Designing a minibinder against ribosomal protein uL23

The target was large ribosomal subunit protein uL23 from Candidatus Roizmanbacteria.

Target sequence: MKTNDIILKPVITEKGLGQIESQVYTFQVAVDANKYQIKNAVEELFKVKVDDVKTIIRKGKTRRVGKKMKTKKLSPRKLAYVKLTTGKIDLFPHK

Starting binder sequence: HHERRRILRQIRRLLRIVRRKIREIKRSERLSEKERELGVARLRFTIEFIKQPARLDAREALGYARRAVAYADEILQ

Here is the predicted structure of the unmutated complex.
Amino acid sequence: MKTNDIILKPVITEKGLGQIESQVYTFQVAVDANKYQIKNAVEELFKVKVDDVKTIIRKGKTRRVGKKMKTKKLSPRKLAYVKLTTGKIDLFPHK
Amino acid sequence: HHERRRILRQIRRLLRIVRRKIREIKRSERLSEKERELGVARLRFTIEFIKQPARLDAREALGYARRAVAYADEILQ
Repeated sequence: MKTNDIILKPVITEKGLGQIESQVYTFQVAVDANKYQIKNAVEELFKVKVDDVKTIIRKGKTRRVGKKMKTKKLSPRKLAYVKLTTGKIDLFPHK
Repeated sequence: HHERRRILRQIRRLLRIVRRKIREIKRSERLSEKERELGVARLRFTIEFIKQPARLDAREALGYARRAVAYADEILQ
């Protein structure tokens, strides 16, 4: 899998990247991605060293559409909690 | 306030520019496949980061949007 296909988007709760003190970042990742693929993708994308990756799969949400209460199922989501050895995520690492 | 709303309009304008530059990066013949992939991924990730509601001060978000445009220009240079 290519890096662009593994790391989908940030999951940021209450703080921006500059306010994250624990060096643990949360991403939504491809459901098929394993911890080693996620580690390598984050290291390549942001030029950082990853200490640990924890993953969890969250059940896809069901929502109603229209008055007929038609169900639209959302696919499962995989979240990755990525702890950095050192440094911070820089959105635009040096070339 | 009026200043905050003006800043938010500037951010929206800059994000439209970033999305256009992503398309330019995708079709660049000068860049390698890896360079295109990483550049697009970083810019897309930044757009999602900026769009997080109530997560960033408006001026901070404006700064990230400006940096995104500058980064895209550097890649395309």

All structures and changes in binding described here were computed, and none was measured.

The first candidate combined F49N and R67D. Binder F49 had rested against target I12, G16, L17 and L91, while binder R67 formed a salt bridge with target D90 and touched F92. Computationally, the double mutant bound far less well than the starting design, which remained the incumbent, or best design so far. No reliable pose emerged. Lost hydrophobic packing or repulsion from target D90 could each have contributed.

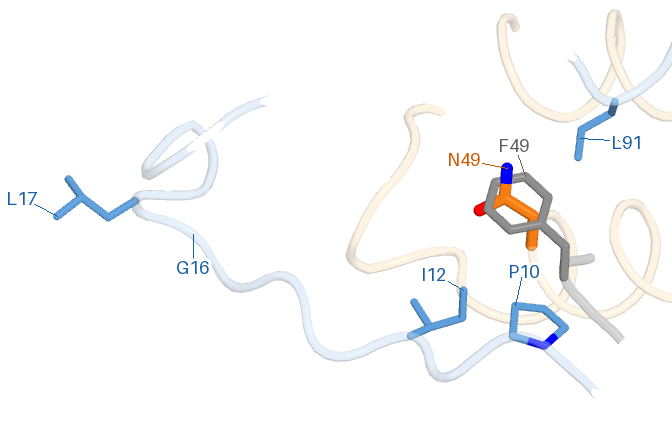
Binder mutation F49N, with the old side chain in gray, the new one in orange, and target P10, I12, G16, L17 and L91 in blue. These views use one predicted model apiece and draw its polar contacts as dashes; the text follows the consensus of the predictions, so the two can differ.

R55L replaced a binder arginine that lay against target I12 and hydrogen-bonded to the backbone of I12 and T13. Relative to the incumbent, it made a roughly equivalent binder in the prediction and was not kept. The leucine touched target P10 and I12, and binder E33 lost its salt bridge with target K2. The arginine's hydrogen bonds seemed dispensable.

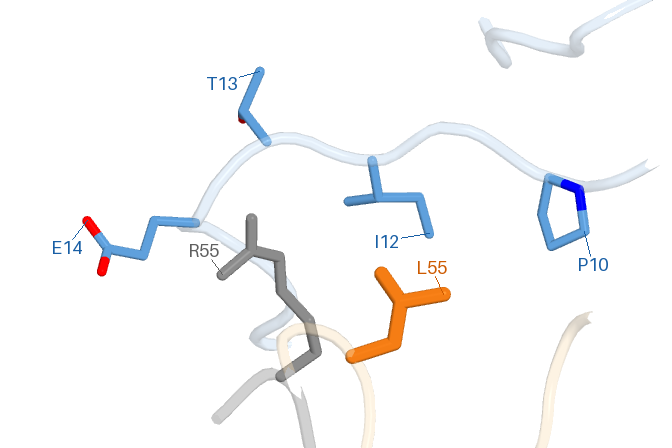
Binder mutation R55L beside target P10, I12, T13 and E14.

Y64F removed the hydroxyl from a binder tyrosine that leaned on target L91. Predicted affinity about matched that of the incumbent, which stayed. The phenylalanine still met L91, suggesting that the ring supplied this contact. Elsewhere, binder Q52 gained a hydrogen bond to the backbone of target I12.

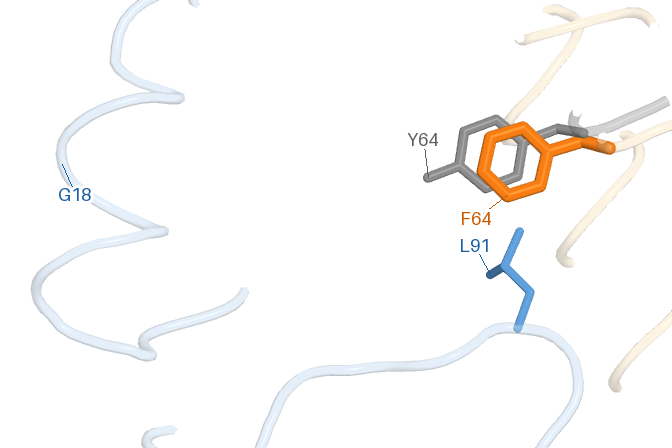
Binder mutation Y64F with target G18 and L91.

The next candidate paired F45D with R67W. Binder F45, on the second helix, had nestled among target K9, P10, F27, F46 and L91, and binder R67, on the third, had engaged target D90 and F92. What the pair produced was much weaker predicted binding. The complex could not be modelled with confidence. Burying a carboxylate in a largely hydrophobic pocket was a likely cost, though its effect could not be separated from that of R67W.

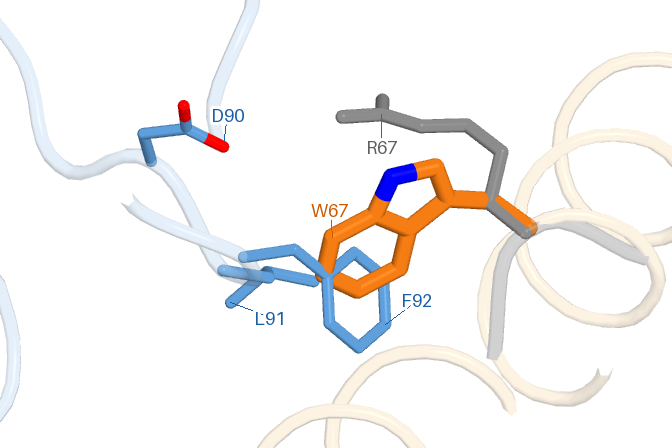
Binder mutation R67W, with the variant laid onto the earlier design's pose, near target D90, L91 and F92.

F45W, on its own, enlarged the binder ring in that same pocket around target F27 and F46. In the calculations, it appeared to compromise binding severely. There was no trustworthy pose to inspect, but since tryptophan is also aromatic, the pocket probably selected for size and shape as well as hydrophobicity.

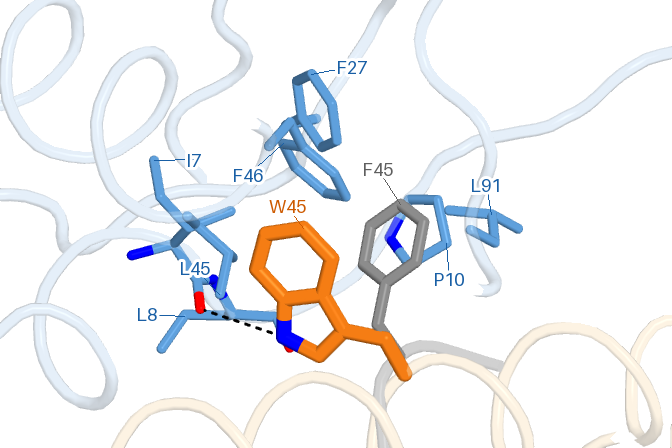
Binder mutation F45W among target I7, L8, P10, F27, L45, F46 and L91.

R55D reversed the charge of the binder residue that bonded to the backbone of target I12 and T13. It left the binder's modelled hold on the target about as it was, and was set aside. The aspartate touched I12 without the hydrogen bonds, so charge seemed to matter little here.

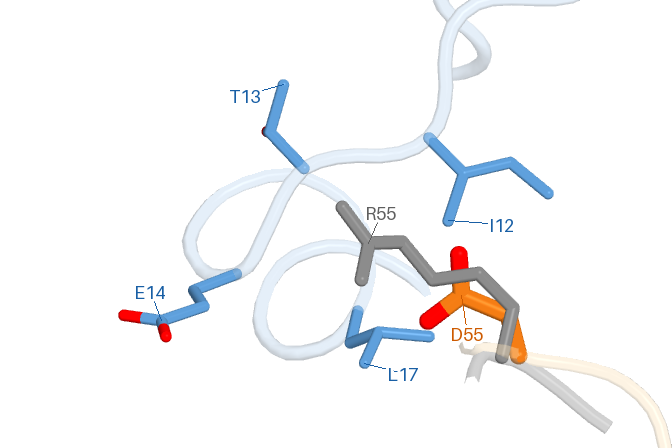
Binder mutation R55D beside target I12, T13, E14 and L17.

F49I put a branched aliphatic side chain in place of the binder ring that covered target I12, G16, L17 and L91. Computationally, this candidate bound comparably to the incumbent and did not replace it. The isoleucine lost target G16, gained P10 and kept the other contacts, suggesting that this hydrophobic patch did not require an aromatic partner.

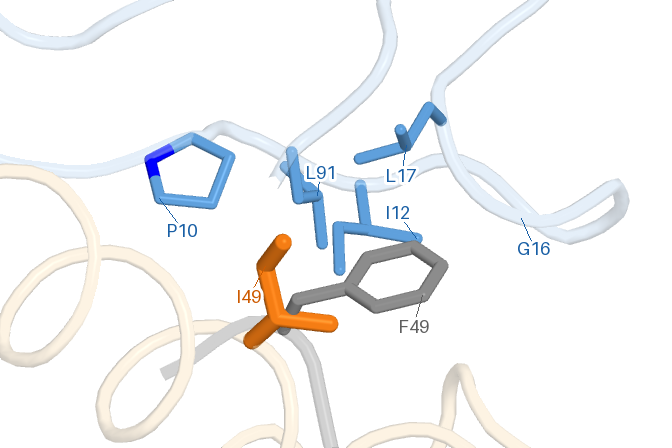
Binder mutation F49I with target P10, I12, G16, L17 and L91.

E37I and A41R came together. Binder E37 had touched target K2 and hydrogen-bonded to the backbone of T3 and N4, while binder A41 sat against target N4. Relative to the incumbent, the pair made a far poorer predicted binder, and its placement was uncertain. Isoleucine's side chain cannot accept hydrogen bonds, and arginine may have crowded a space suited to alanine, so either could have been responsible.

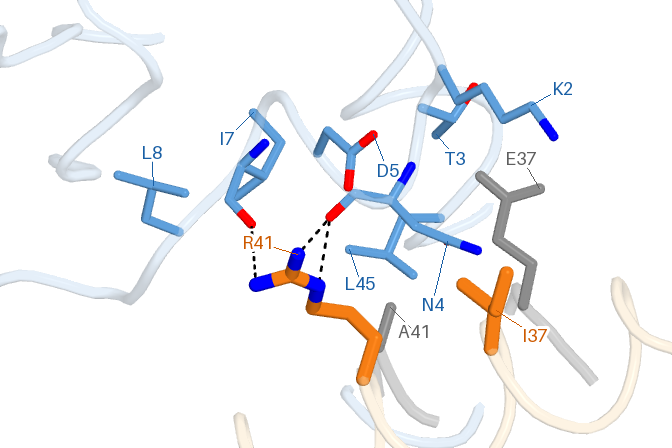
Binder mutations E37I and A41R with target K2, T3, N4 and neighboring residues.

Another candidate joined R55M to Y64W. Binder R55 had contacted target I12 and T13, and binder Y64 had met target L91. Computed affinity was about level with the incumbent's, so neither mutation was retained. The methionine stayed against target I12, and the tryptophan reached both L91 and F92. Binder position 64 apparently had room for a larger ring.

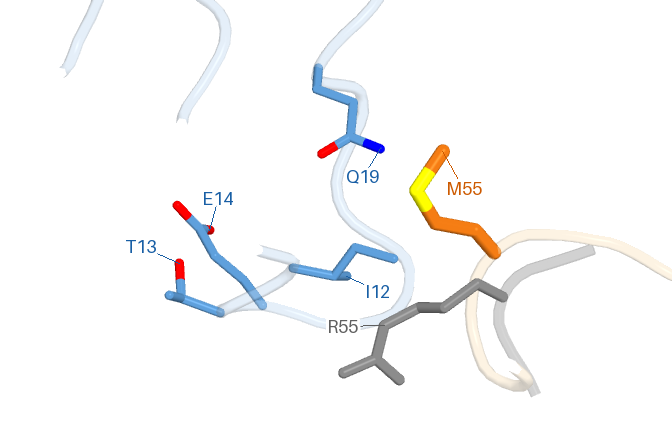
Binder mutation R55M near target I12, T13, E14 and Q19.

E37Q exchanged the binder carboxylate beside target K2, T3 and N4 for an amide of nearly the same size. What it produced in the model was much weaker binding, with no dependable pose. The negative charge probably mattered: target T3 and N4 lay at the start of a helix, where exposed backbone NH groups favor a carboxylate, and the positive K2 was next to them.

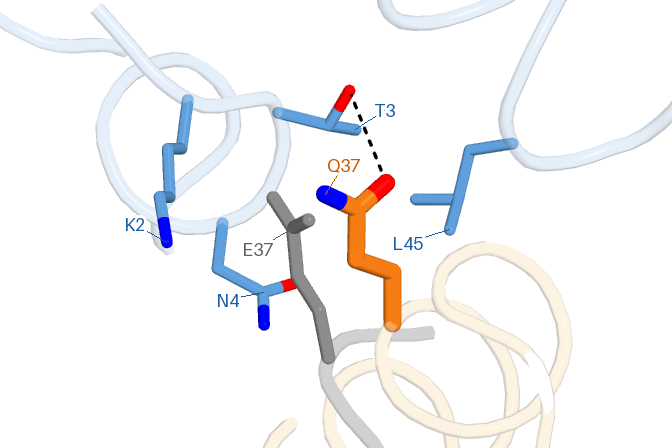
Binder mutation E37Q with target K2, T3, N4 and L45.

L8K and F49Y were tried next. Binder L8, on the first helix, had no lasting contact with the target, whereas binder F49 lay on target I12, G16, L17 and L91. In the calculations the pair appeared neutral, and the incumbent stood. The lysine stayed off the interface. The tyrosine touched target P10, I12, L17 and L91 and hydrogen-bonded to the L17 backbone, a bond that may only have repaid the cost of taking its hydroxyl out of water.

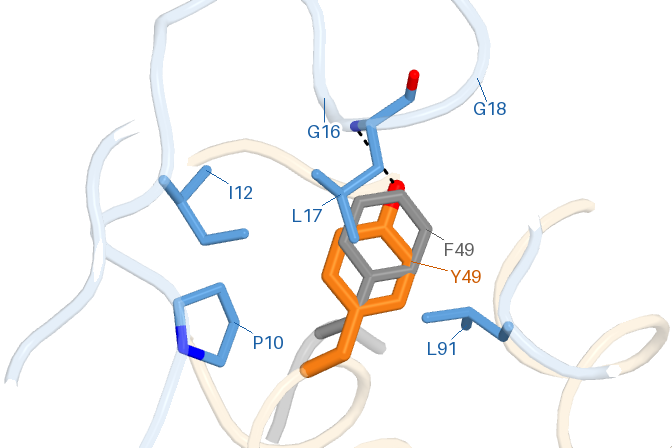
Binder mutation F49Y among target P10, I12, G16, L17, G18 and L91.

E37S shortened the binder side chain that touched target K2 and bonded to the backbone of T3 and N4. It left the predicted hold on the target looser than the incumbent's. The pose was again unreliable. Serine lacks glutamate's charge, consistent with a need for a carboxylate here, though nothing showed why it cost less than glutamine.

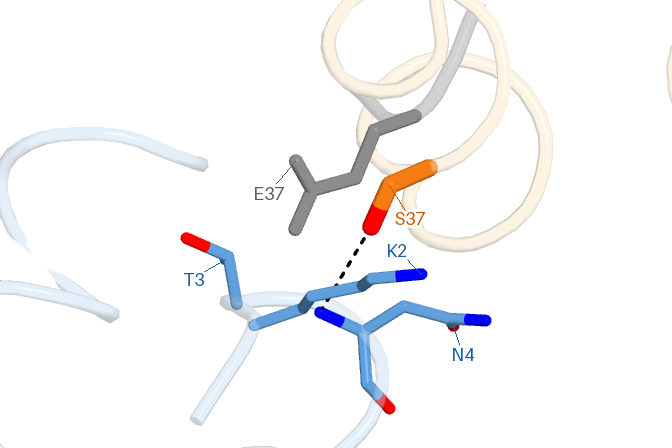
Binder mutation E37S beside target K2, T3 and N4.

R44N and T46I both altered the binder's second helix, where R44 had only grazed target N4 and T46 had rested on target L91 and F92. Computationally, this candidate bound far better than the incumbent and took its place, carrying both mutations forward. Binder N44 hydrogen-bonded to target N4, and binder I46 lay against L91 and F92. On the binder's third helix, Y64 now reached target F92, and Y71 touched target P93 and bonded to its backbone, while R67 lost its salt bridge and A68 drew away from F92. A nonpolar isoleucine plausibly suited this patch better than threonine, but the gain could not be assigned to either mutation alone.

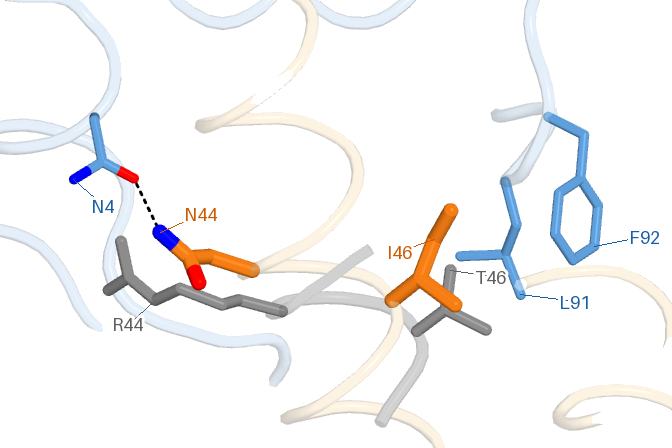
Binder mutations R44N and T46I with target N4, L91 and F92.

P53Y replaced a proline in the binder's second helix that had made no consistent contact with the target. Relative to the incumbent, it made a better predicted binder, and it was kept alongside R44N and T46I. The tyrosine settled against target I12, while binder R55 gave up its packing there. The ring may have covered I12 more effectively, and removing a proline may also have steadied the helix.

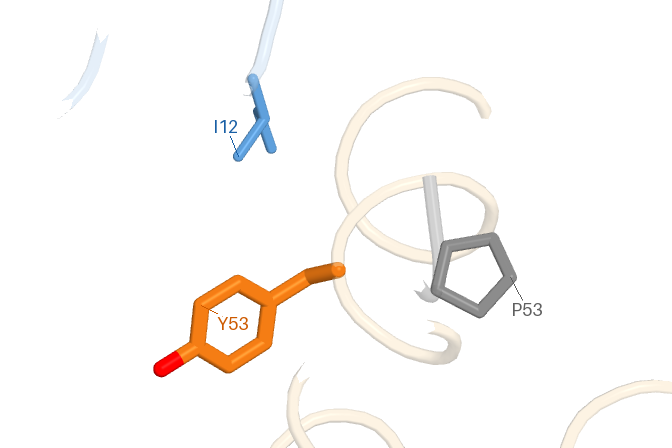
Binder mutation P53Y beside target I12, with the old binder laid onto the new pose.

A41N was then combined with K51I. Binder A41 had sat against target N4, and binder K51 had no regular partner on the target. Predicted affinity decreased relative to the incumbent. Binder N41 touched and hydrogen-bonded to target N4, but binder N44 lost its own bond to that residue, and I51 remained out of contact. Binder K34 lost its salt bridge with target E44, and binder L38 shifted from target E44 to L45. The larger residue at position 41 may have nudged the helix, although K51I could not be ruled out.

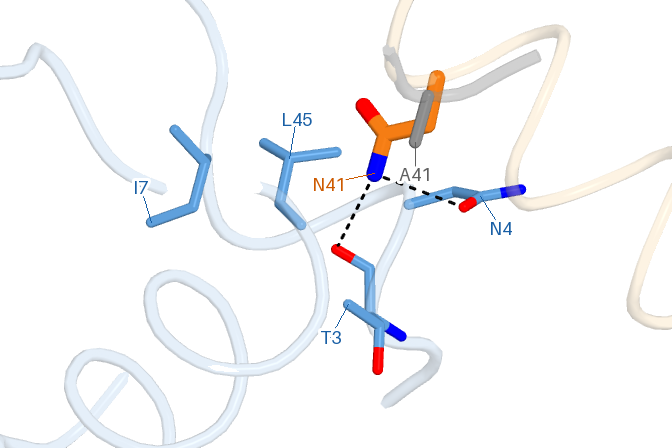
Binder mutation A41N near target T3, N4, I7 and L45.

Y64A and A68V changed the binder's third helix, where Y64 had covered target L91 and F92 and A68 had just brushed F92. What they produced was much weaker computed binding. Neither new residue kept in contact with the target. Target F92 left binder I46 and met binder F45 and F49 instead, while binder R42 lost target P93 and binder N44 lost its hydrogen bond. Removing the ring probably left a gap that valine could not fill, though the mutations were not tested separately.

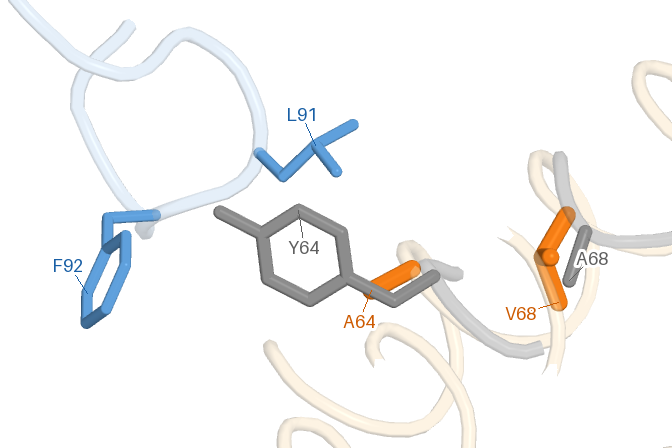
Binder mutations Y64A and A68V with target L91 and F92.

The following candidate carried L56F and R67K. Binder L56 had made only glancing contact with target I12, and binder R67 had leaned on target F92. In the prediction the pair appeared neutral, and it was not adopted. The phenylalanine spread over target I12, T13 and L17 and the lysine still touched F92, but binder N44 lost its bond to target N4. Extra contacts at this edge seemed to bring no net benefit.

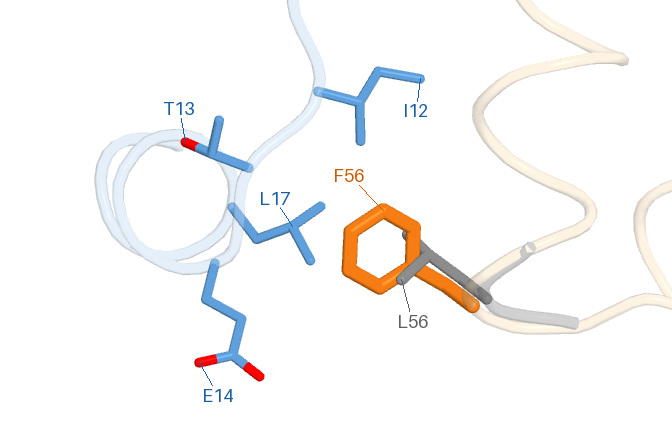
Binder mutation L56F beside target I12, T13, E14 and L17.

I46M swapped the branched binder residue on target L91 and F92 for a longer, more flexible one. It left the modelled hold on the target looser than the incumbent's. The methionine kept L91 but not F92, which again met binder F45 and F49. Binder R42 lost target P93, and binder N44 lost its hydrogen bond. Isoleucine's compact shape seemed to matter, beyond its being hydrophobic.

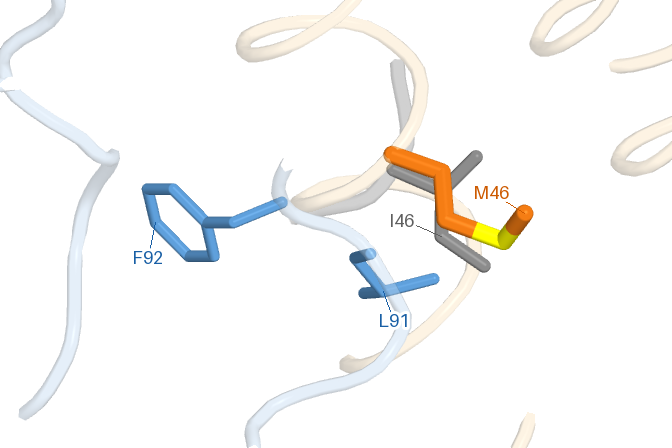
Binder mutation I46M with target L91 and F92.

Y71R replaced the binder tyrosine that lay on target F92 and P93 and hydrogen-bonded to the P93 backbone. Computationally, this candidate bound less well than the incumbent. The arginine only skimmed target L91 and P93, while binder R42 lost target P93 and binder F49 lost target P10. A flexible, charged chain was probably a poor substitute for a flat ring against this nonpolar loop.

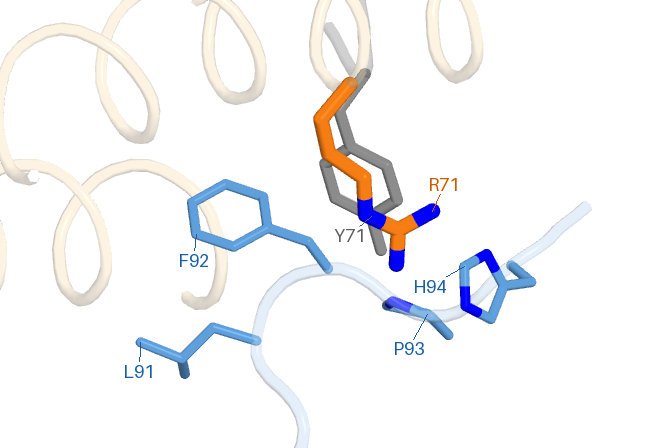
Binder mutation Y71R near target L91, F92, P93 and H94.

The best design overall carried R44N, T46I and P53Y. It was predicted to bind far better than the starting design, and its interface was modelled with confidence.

Final binder sequence: HHERRRILRQIRRLLRIVRRKIREIKRSERLSEKERELGVARLNFIIEFIKQYARLDAREALGYARRAVAYADEILQ

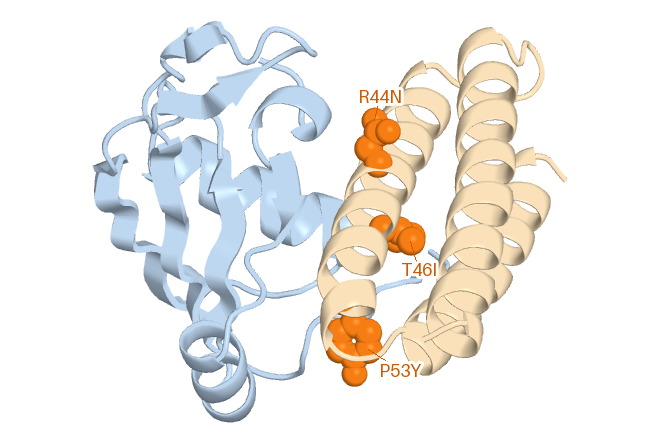
The whole final complex, with the target in pale blue, the binder in pale orange, and the side chains changed by R44N, T46I and P53Y as orange spheres.

The predictions favored a binder whose second and third helices presented well-fitted hydrophobic side chains. At the center was binder F45, in the pocket around target P10, F27, F46 and L91. The target loop from L91 to P93 was best served by isoleucine at binder position 46, an aromatic ring at 64 and tyrosine at 71. Near target I12, tyrosine was preferred to proline at binder position 53, position 49 accepted phenylalanine, isoleucine or tyrosine, and position 55 tolerated every replacement tried.

Around target K2 to N4, the predictions favored glutamate at binder position 37 and, on the weaker evidence of paired mutations, alanine at 41 and asparagine at 44. They argued against removing the charge at 37, enlarging the ring at 45, or placing methionine at 46 or arginine at 71. Less certainly, they also disfavored added bulk at 41, aspartate at 45, a small polar residue at 49 and loss of the ring at 64.